# Substitutions in a nanobody against an NTF2 family protein

The target is a nuclear transport factor 2 (NTF2) family protein from Dechloromonas agitata. The site is mostly helical, with some loop and strand, and mixes charged, polar and hydrophobic side chains.

Target sequence: MPDQPTTRFNPEAQSLWDHVTHRWSLARDHDAAAIRPLLHPASVGWDMNSPLPHDREAAVQSVAGDSPRVIEHALKPLSVRVYDHSVGVAHDTYTATRGAEGSGARQITGKWSEVYLGRKGTWLMINVSGKPDVDAERERNP

Starting nanobody: QVQLQESGGGLVQPGGSLRLSCAASGTTISNRIMGWYRQAPGKERELVASIYTNGNAYYAESVEGRFTISRDNVKNTLYLQMNSLKPEDTAMYYCRDYKTRSWGQGTQVTVSS

Co-folded model of the target and the binder:
């Protein structure tokens, strides 16, 4: 009966989680130029509210887009695993609070699955798929 | 109030070395992700290196093998050791704390013969 689950990563999994955290911080800050080299040229992403997956350039443009200013964000690991020192898989939730500080702010939460290749102690994203919380969209459409 | 103060820039010949420092105050940099960026004239700011909580690092391909990011938790200072410098490394270098979203003021590195 696990009343207090232990979330301790071995060194490789911690390296992956740090990298995942780093990438989401860059996305929070709309830092498209810093994001681009973290994505494999053939990387594929999928916001499952969209009918089709998107390529690397679409992902970069999405980070650079006119998204509302992010006030705060939170990333929670659900599963972080490294296989054969070469493939990393993270499942996480990402919550962002957007809009004017203290007033009119909206919180959007998504669940994400992310896949990375390990290269010389760093990581290169090859896939990210997930679904932002549709309940946040419903608050805008009564 | 968080402040990041870069230093150690200067003029150096190709093939030379410099060590940049970023002294942090108002926050503790241990157990967090920090980075170095650079911006050359007429170009966008680019990520050069990041250091992770366990000490592992990311490096841009253009500096891999030549630059080393490190941190001294006692001095609360981030470093960038730059070896085998090239004219293409000429830029203003900035320290970044991703948690507080803070930047330093920058330190100029100029590599020319």
């Amino acid at each position: 009966m696990p009343d207090q689950p232990t979330t301790r990563f071995n060194p490789e999994a911690q390296s992956l989680w740090d990298h995942v955290t780093h990438r989401w911080s860059l996305a929070r800050d709309h830092d498209a130029a810093a994001i681009r080299p973290l994505l494999h040229p053939a990387s594929v992403g999928w916001d499952m509210n969209s009918p089709l997956p998107h390529d690397r350039e679409a992902a970069v443009q999405s980070v650079a887009g006119d998204s509302p200013r992010v006030i705060e964000h939170a990333l929670k690991p659900l599963s972080v695993r490294v296989y054969d020192h070469s493939v990393g898989v993270a499942h996480d939730t990402y919550t962002a609070t957007r809009g004017a500080e203290g007033s009119g702010a909206r919180q959007i939460t998504g669940k994400w699955s992310e896949v990375y290749l390990g290269r010389k102690g760093t990581w290169l994203m090859i896939n990210v798929s997930g679904k932002p919380d549709v309940d946040a969209e419903r608050e805008r459409n009564p | 109030q968080v402040q990041l103060q870069e230093s150690g820039g200067g003029l150096v010949q190709p093939g030379g070395s410099l060590r940049l420092s970023c002294a942090a105050s108002g926050t503790t940099i241990s157990n967090r992700i920090m980075g170095w960026y650079r911006q050359a004239p007429g170009k966008e700011r680019e990520l050069v290196a990041s250091i992770y909580t366990n000490g592992n690092a990311y490096y841009a391909e253009s500096v891999e093998g030549r630059f080393t990011i490190s941190r001294d938790n006692v001095k609360n200072t981030l470093y960038l050791q730059m070896n085998s410098l090239k004219p293409e490394d000429t830029a203003m270098y900035y320290c970044r704390d991703y948690k507080t979203r803070s930047w330093g003021q920058g330190t100029q590195v100029t590599v020319s013969s």

Numbering runs sequentially along each chain, not by an antibody scheme. All structures and outcomes here are computed from models of the interface, not measured.

At the start, the nanobody's CDR2 loop lies against target D18 and H22, while CDR3 reaches from target H22 to R28 and D29. Each design makes substitutions in the current lead, the best nanobody so far.

## 1. Y52→F

Y52→F in CDR2 is predicted to bind worse than the starting nanobody. The tyrosine rests against target D18, H19 and H22 and hydrogen-bonds to H19. Phenylalanine keeps the ring but yields no reliable binding pose, which suggests that the hydroxyl matters in this background.

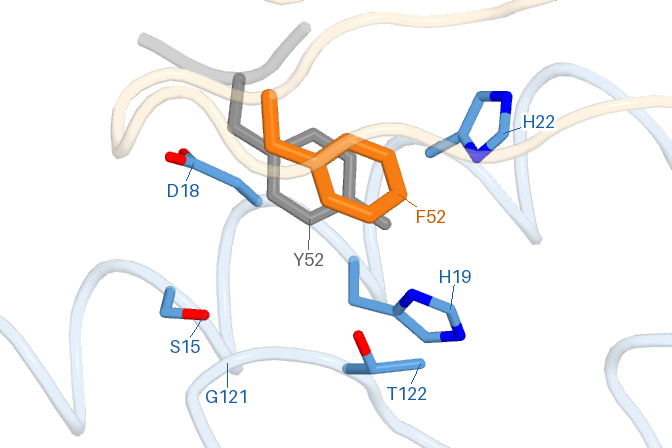
Y52→F, with the old side chain in gray, the new one in orange and target residues, including D18, H19 and H22, in blue. Each close-up shows one of several predicted models, with close polar atoms joined by dashes; the text counts only contacts that most of the models share.

## 2. N54→S

N54→S in CDR2 is computed to be strongly favorable and becomes the current lead. Asparagine only grazes target P11, Q14, S15 and D18, whereas serine sits against Q14 and hydrogen-bonds to D18. Its short side chain may place a donor better for that carboxylate.

Neighboring contacts shift too. Binder Y52 moves its hydrogen bond from target H19 to H22, which binder Y58 now touches. Target D18 loses its packing with binder I33 and its bond to the backbone of binder T53.

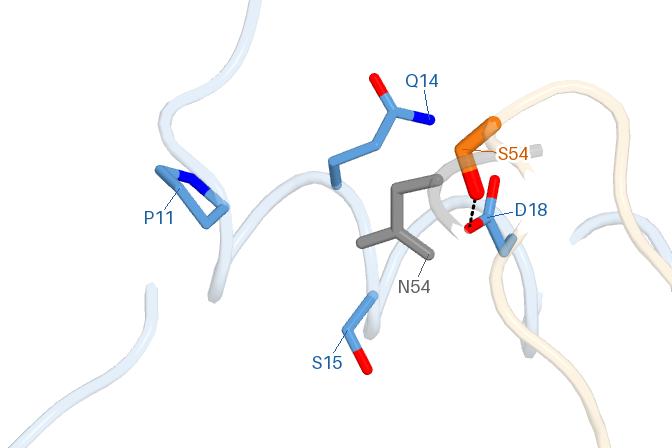
N54→S beside target P11, Q14, S15 and D18.

## 3. S54→A + N56→G

The CDR2 pair S54→A + N56→G is predicted to bind worse. Both original residues hydrogen-bond to target D18. Alanine still reaches it through the backbone, but glycine makes no lasting contact. New bonds from binder Y52 to target H19 and binder T53 to target D18 apparently fail to compensate for the missing polar side chains.

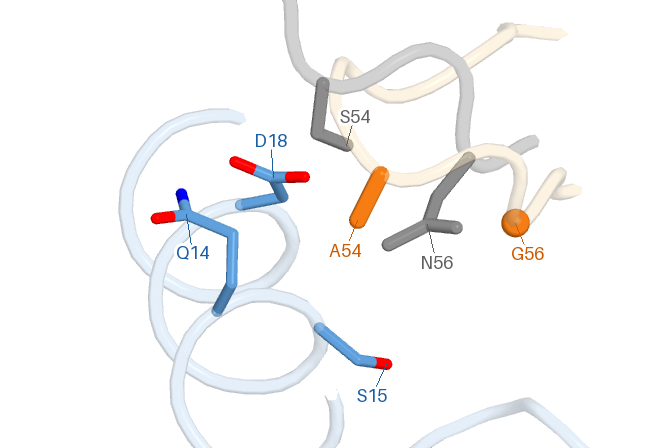
S54→A + N56→G near target Q14, S15 and D18.

## 4. S50→L + S54→H

With S50→L + S54→H in CDR2, predicted binding is much worse. The serines hydrogen-bond to target H22 and D18, respectively, and the variant cannot be placed with confidence. Leucine cannot replace a hydroxyl's hydrogen bond, and both replacements add bulk, but this design alone cannot separate their effects.

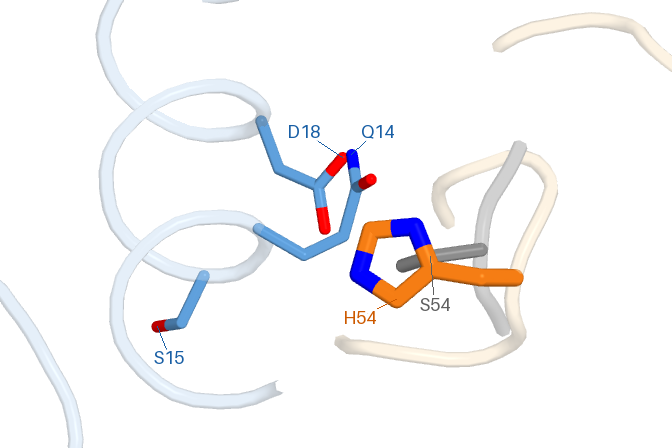
S54→H overlaid on the current lead's pose, with target Q14, S15 and D18.

## 5. I33→S + R101→D

I33→S + R101→D is computed to be highly unfavorable. In CDR1, I33 touches target H22. In CDR3, R101 forms a salt bridge with target D29 and a hydrogen bond to the backbone of target V70. No dependable pose remains, perhaps because aspartate repels D29 while serine offers less packing surface.

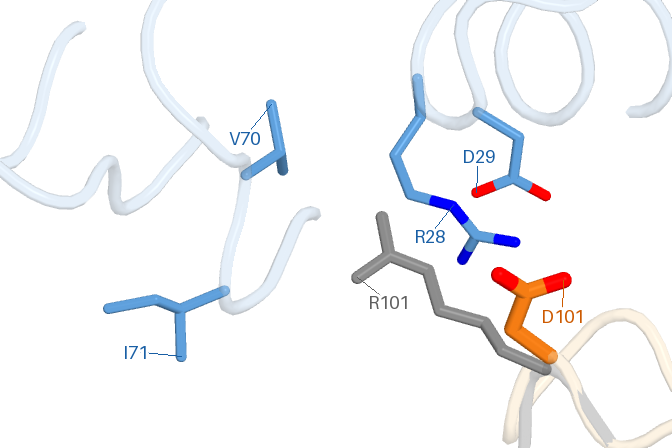
R101→D superimposed on the current lead's pose, near target R28, D29 and V70.

## 6. Y52→H + R101→S

Y52→H + R101→S is predicted to bind far worse, with no convincing complex. Histidine offers a smaller, more polar ring where tyrosine meets target D18 and H22. Serine lacks the charge and reach that arginine uses at target D29 and V70. Either change could be responsible.

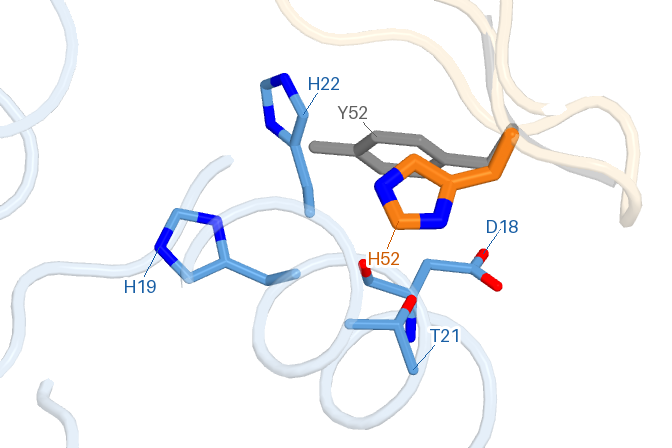
Y52→H laid onto the current lead's pose, beside target D18, H19 and H22.

## 7. Y98→F

In CDR3, Y98→F is computed to be unfavorable. Phenylalanine keeps the packing against target H22 and L26 and the backbone hydrogen bond to target R28. It gives up the hydroxyl's bond to H22 and the contact with target S25, which may account for the decline.

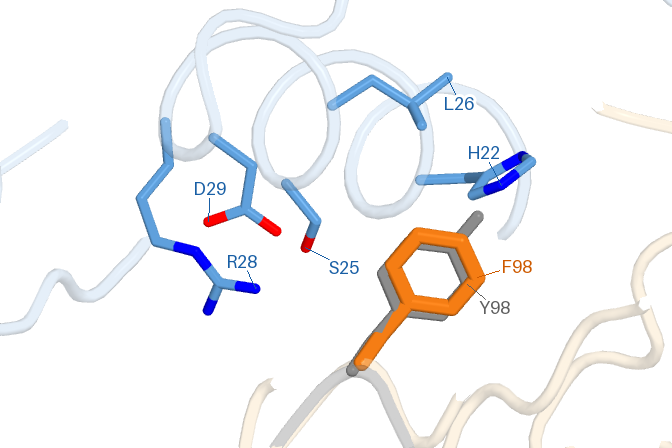
Y98→F among target H22, S25, L26 and R28.

## 8. S54→H

S54→H alone is predicted to bind about as well as the current lead, so serine stays. Histidine touches and hydrogen-bonds to both target Q14 and D18, and binder Y52 regains its bond to target H19, yet the extra contacts bring no clear gain. This tolerance points to S50→L as the likelier problem in design 4.

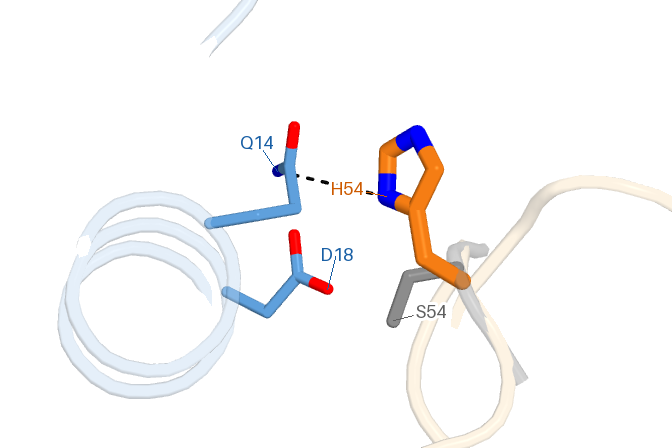
S54→H next to target Q14 and D18.

## 9. I33→A + Y52→L

Predicted binding is much worse for I33→A + Y52→L, and its placement is uncertain. Both original side chains lie against target H22, and the tyrosine also hydrogen-bonds to it. Trimming one and removing the other's ring plausibly dismantles the surface around that histidine.

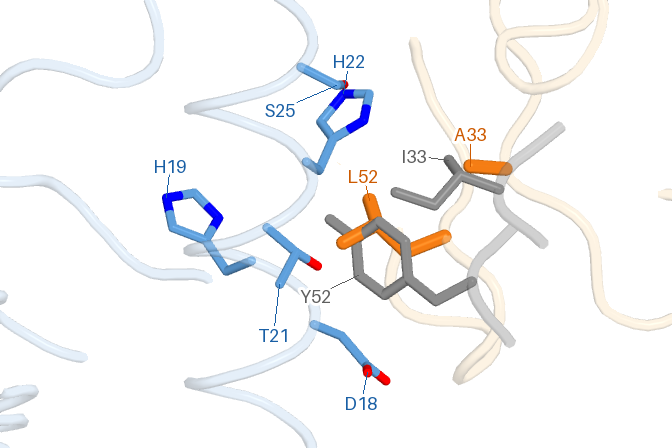
I33→A + Y52→L with target D18, T21 and H22.

## 10. Y52→F + Y98→F

Together, Y52→F + Y98→F are predicted to bind better, and both enter the current lead. The hydroxyl bonds to target H22 disappear, but F52 still packs against target D18 and H22. F98 keeps target H22, S25 and L26, along with its backbone bond to R28.

Each substitution is computed to be unfavorable alone, although design 1 has asparagine at binder position 54. The retained S25 contact may help, but the contacts do not fully explain the reversal. A substitution's effect can depend on the rest of the sequence.

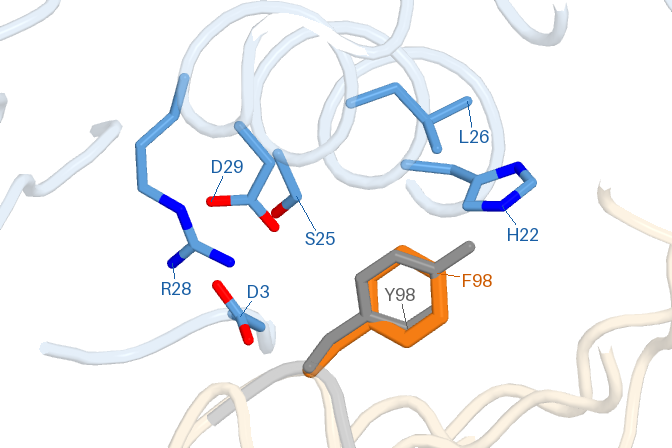
Y98→F, one half of the pair, with target H22, S25, L26 and R28.

## 11. F98→E + K99→N

F98→E + K99→N in CDR3 is computed to be very unfavorable and gives no trustworthy pose. Binder K99 has no persistent target contact, whereas F98 covers target H22, S25 and L26. Putting a charge on that partly hydrophobic patch is a plausible cause, though it is not isolated here.

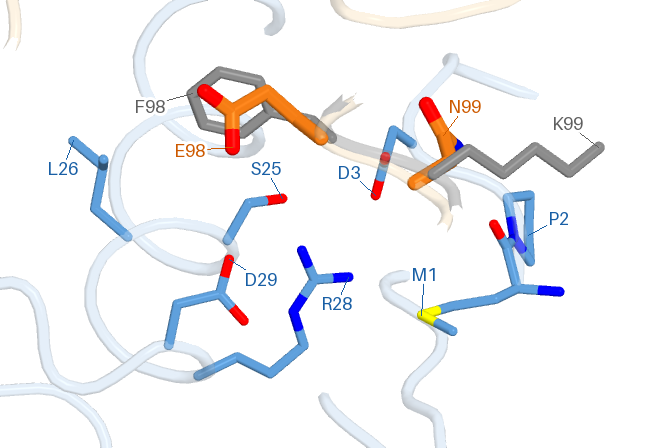
F98→E + K99→N overlaid on the current lead's pose, near target S25, L26, R28 and D29.

## 12. R32→N + T53→S

The design carrying R32→N + T53→S, in CDR1 and CDR2, is predicted to bind better and becomes the current lead. Neither position steadily touches the target before or after, so contacts do not explain the gain. An indirect effect on loop shape or charge is possible.

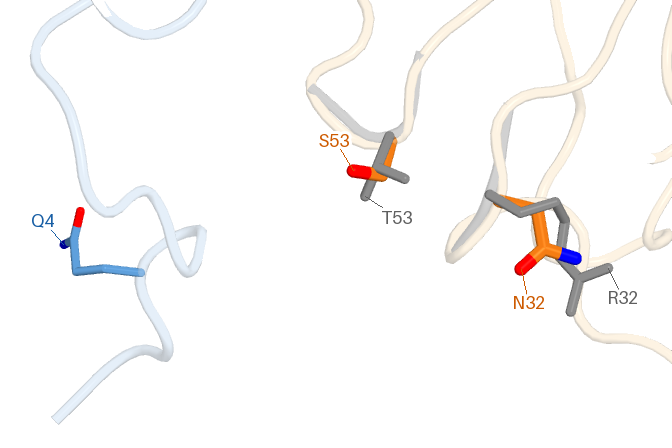
R32→N + T53→S shown with target Q4.

## 13. F52→V + F98→N

F52→V + F98→N is predicted to bind much worse, and the model finds no secure placement. Both rings contact target H22, with F52 extending to target D18 and F98 to target S25 and L26. A small branched valine and a polar asparagine probably cannot cover the same surface.

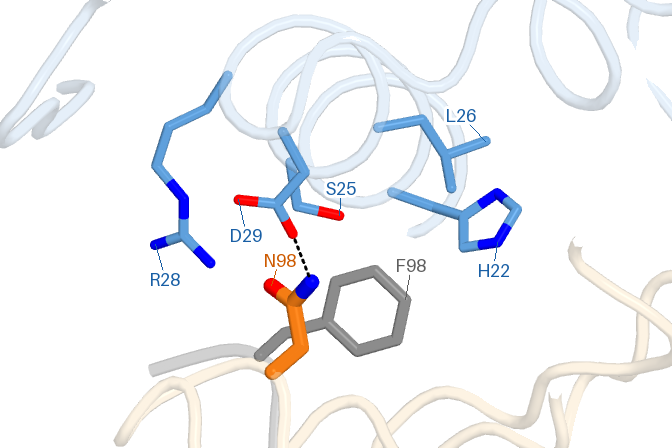
F98→N beside target H22, S25, L26 and R28.

## 14. S54→T

S54→T is computed to be unfavorable. Threonine preserves the contact with target Q14 and the hydrogen bond to target D18, and adds packing against D18. However, binder F98 loses touch with target S25, so the extra methyl group may shift how the nanobody sits.

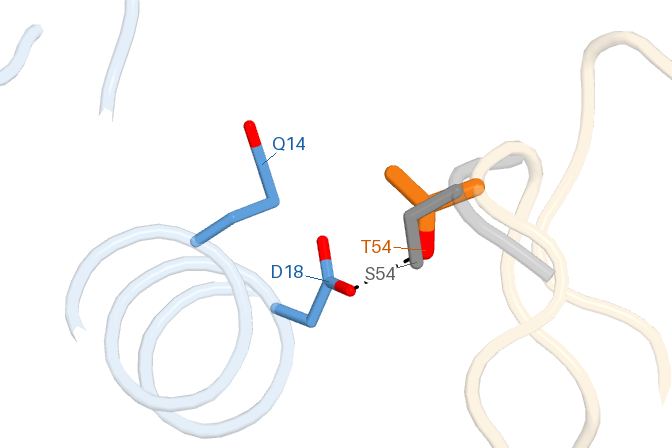
S54→T with target Q14 and D18.

## 15. N56→P + Y58→H

Predicted binding is far worse with N56→P + Y58→H in CDR2, and no reliable pose emerges. Proline cannot donate asparagine's hydrogen bond to target D18, and it restricts the backbone. Histidine may replace tyrosine poorly against target H22 and L38. Either or both could matter.

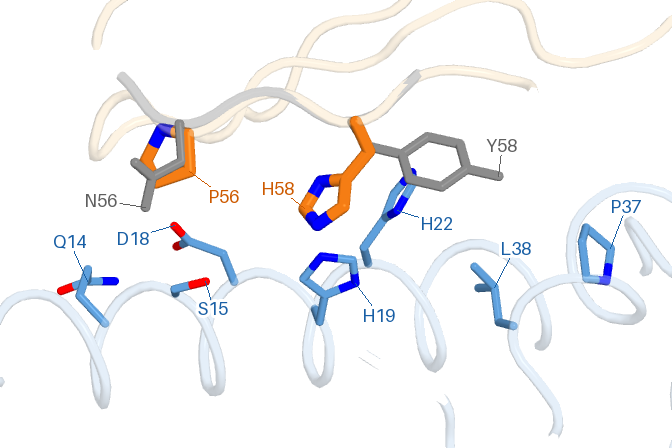
N56→P + Y58→H placed on the current lead's pose, with target D18, H22 and L38.

## 16. F52→A + R101→I

F52→A + R101→I is computed to be strongly unfavorable, leaving the binding mode unresolved. Alanine removes the ring that meets target D18 and H22, while isoleucine cannot make arginine's polar links to target D29 and V70. The pair likely weakens both the CDR2 and CDR3 sides of the interface.

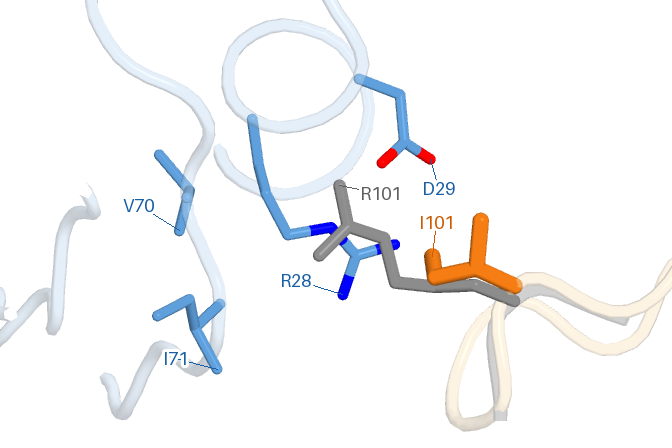
R101→I laid onto the current lead's pose, near target R28, D29 and V70.

## 17. S54→T + N56→Y

S54→T + N56→Y is predicted to bind far worse. Tyrosine rests against target S15, D18 and H19, but trades asparagine's hydrogen bond to D18 for one to H19. Threonine behaves as in design 14, and binder F98 again loses target S25. Since S54→T alone costs less, the tyrosine probably adds to the penalty despite its broader contact.

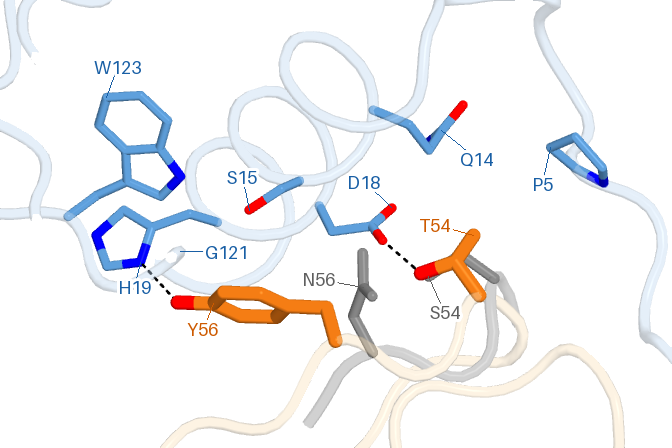
S54→T + N56→Y among target Q14, S15, D18 and H19.

## 18. F98→M

F98→M is computed to be highly unfavorable. Methionine retains target H22 and L26 and the backbone bond to target R28, but loses target S25. Binder framework residue Y37 also loses its hydrogen bond to target D31. A flexible hydrophobic chain seems a poor stand-in for a flat, rigid ring.

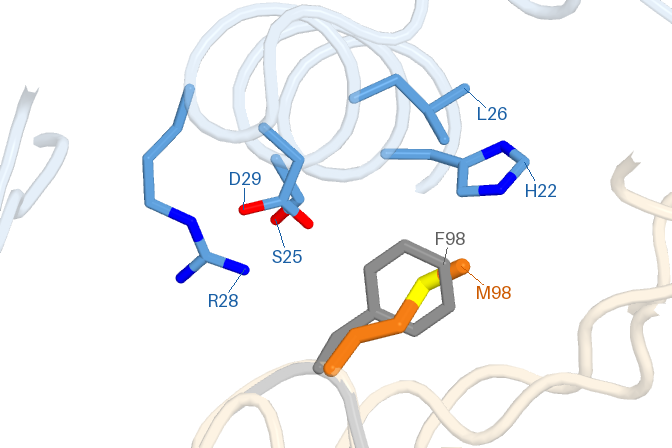
F98→M against target H22, S25, L26 and R28.

## What the predictions favor

Design 12 is the best overall. It carries R32→N + Y52→F + T53→S + N54→S + Y98→F, has a confidently modelled interface and is predicted to bind far better than the start.

Final nanobody: QVQLQESGGGLVQPGGSLRLSCAASGTTISNNIMGWYRQAPGKERELVASIFSSGNAYYAESVEGRFTISRDNVKNTLYLQMNSLKPEDTAMYYCRDFKTRSWGQGTQVTVSS

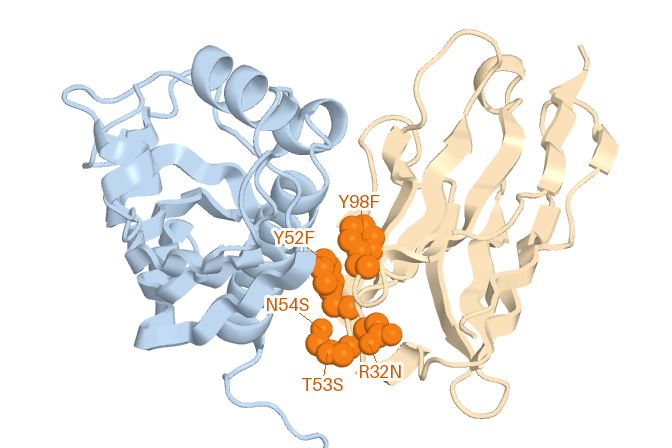
The final complex, with the target in pale blue, the nanobody in pale orange and side chains that differ from the start as orange spheres.

The predictions favor surrounding target H22 with aromatic rings at binder positions 52, 58 and 98, supported by I33 and a small hydrogen-bonding S50. Phenylalanine at 52 and 98 is favored as a pair. Target D18 is best met by hydrogen-bond donors at binder 54 and 56: serine at 54, with histidine tolerated, and asparagine at 56.

At the other end of the site, binder R96 and R101 form salt bridges with target D29 despite the nearby positive charge of target R28. In the framework, Y37 bonds to target D31 and L47 contacts target L26 and A34. Binder positions 37, 47 and 96 are never varied, and 33, 50, 56, 58 and 101 change only in paired substitutions, so their preferences are less certain.

The predictions argue against replacing the rings at binder 52 and 98 with nonaromatic side chains, putting leucine at 50 or threonine at 54, giving up the bond between position 56 and target D18, or removing the positive charge at binder 101. Added contacts alone do not ensure better predicted binding.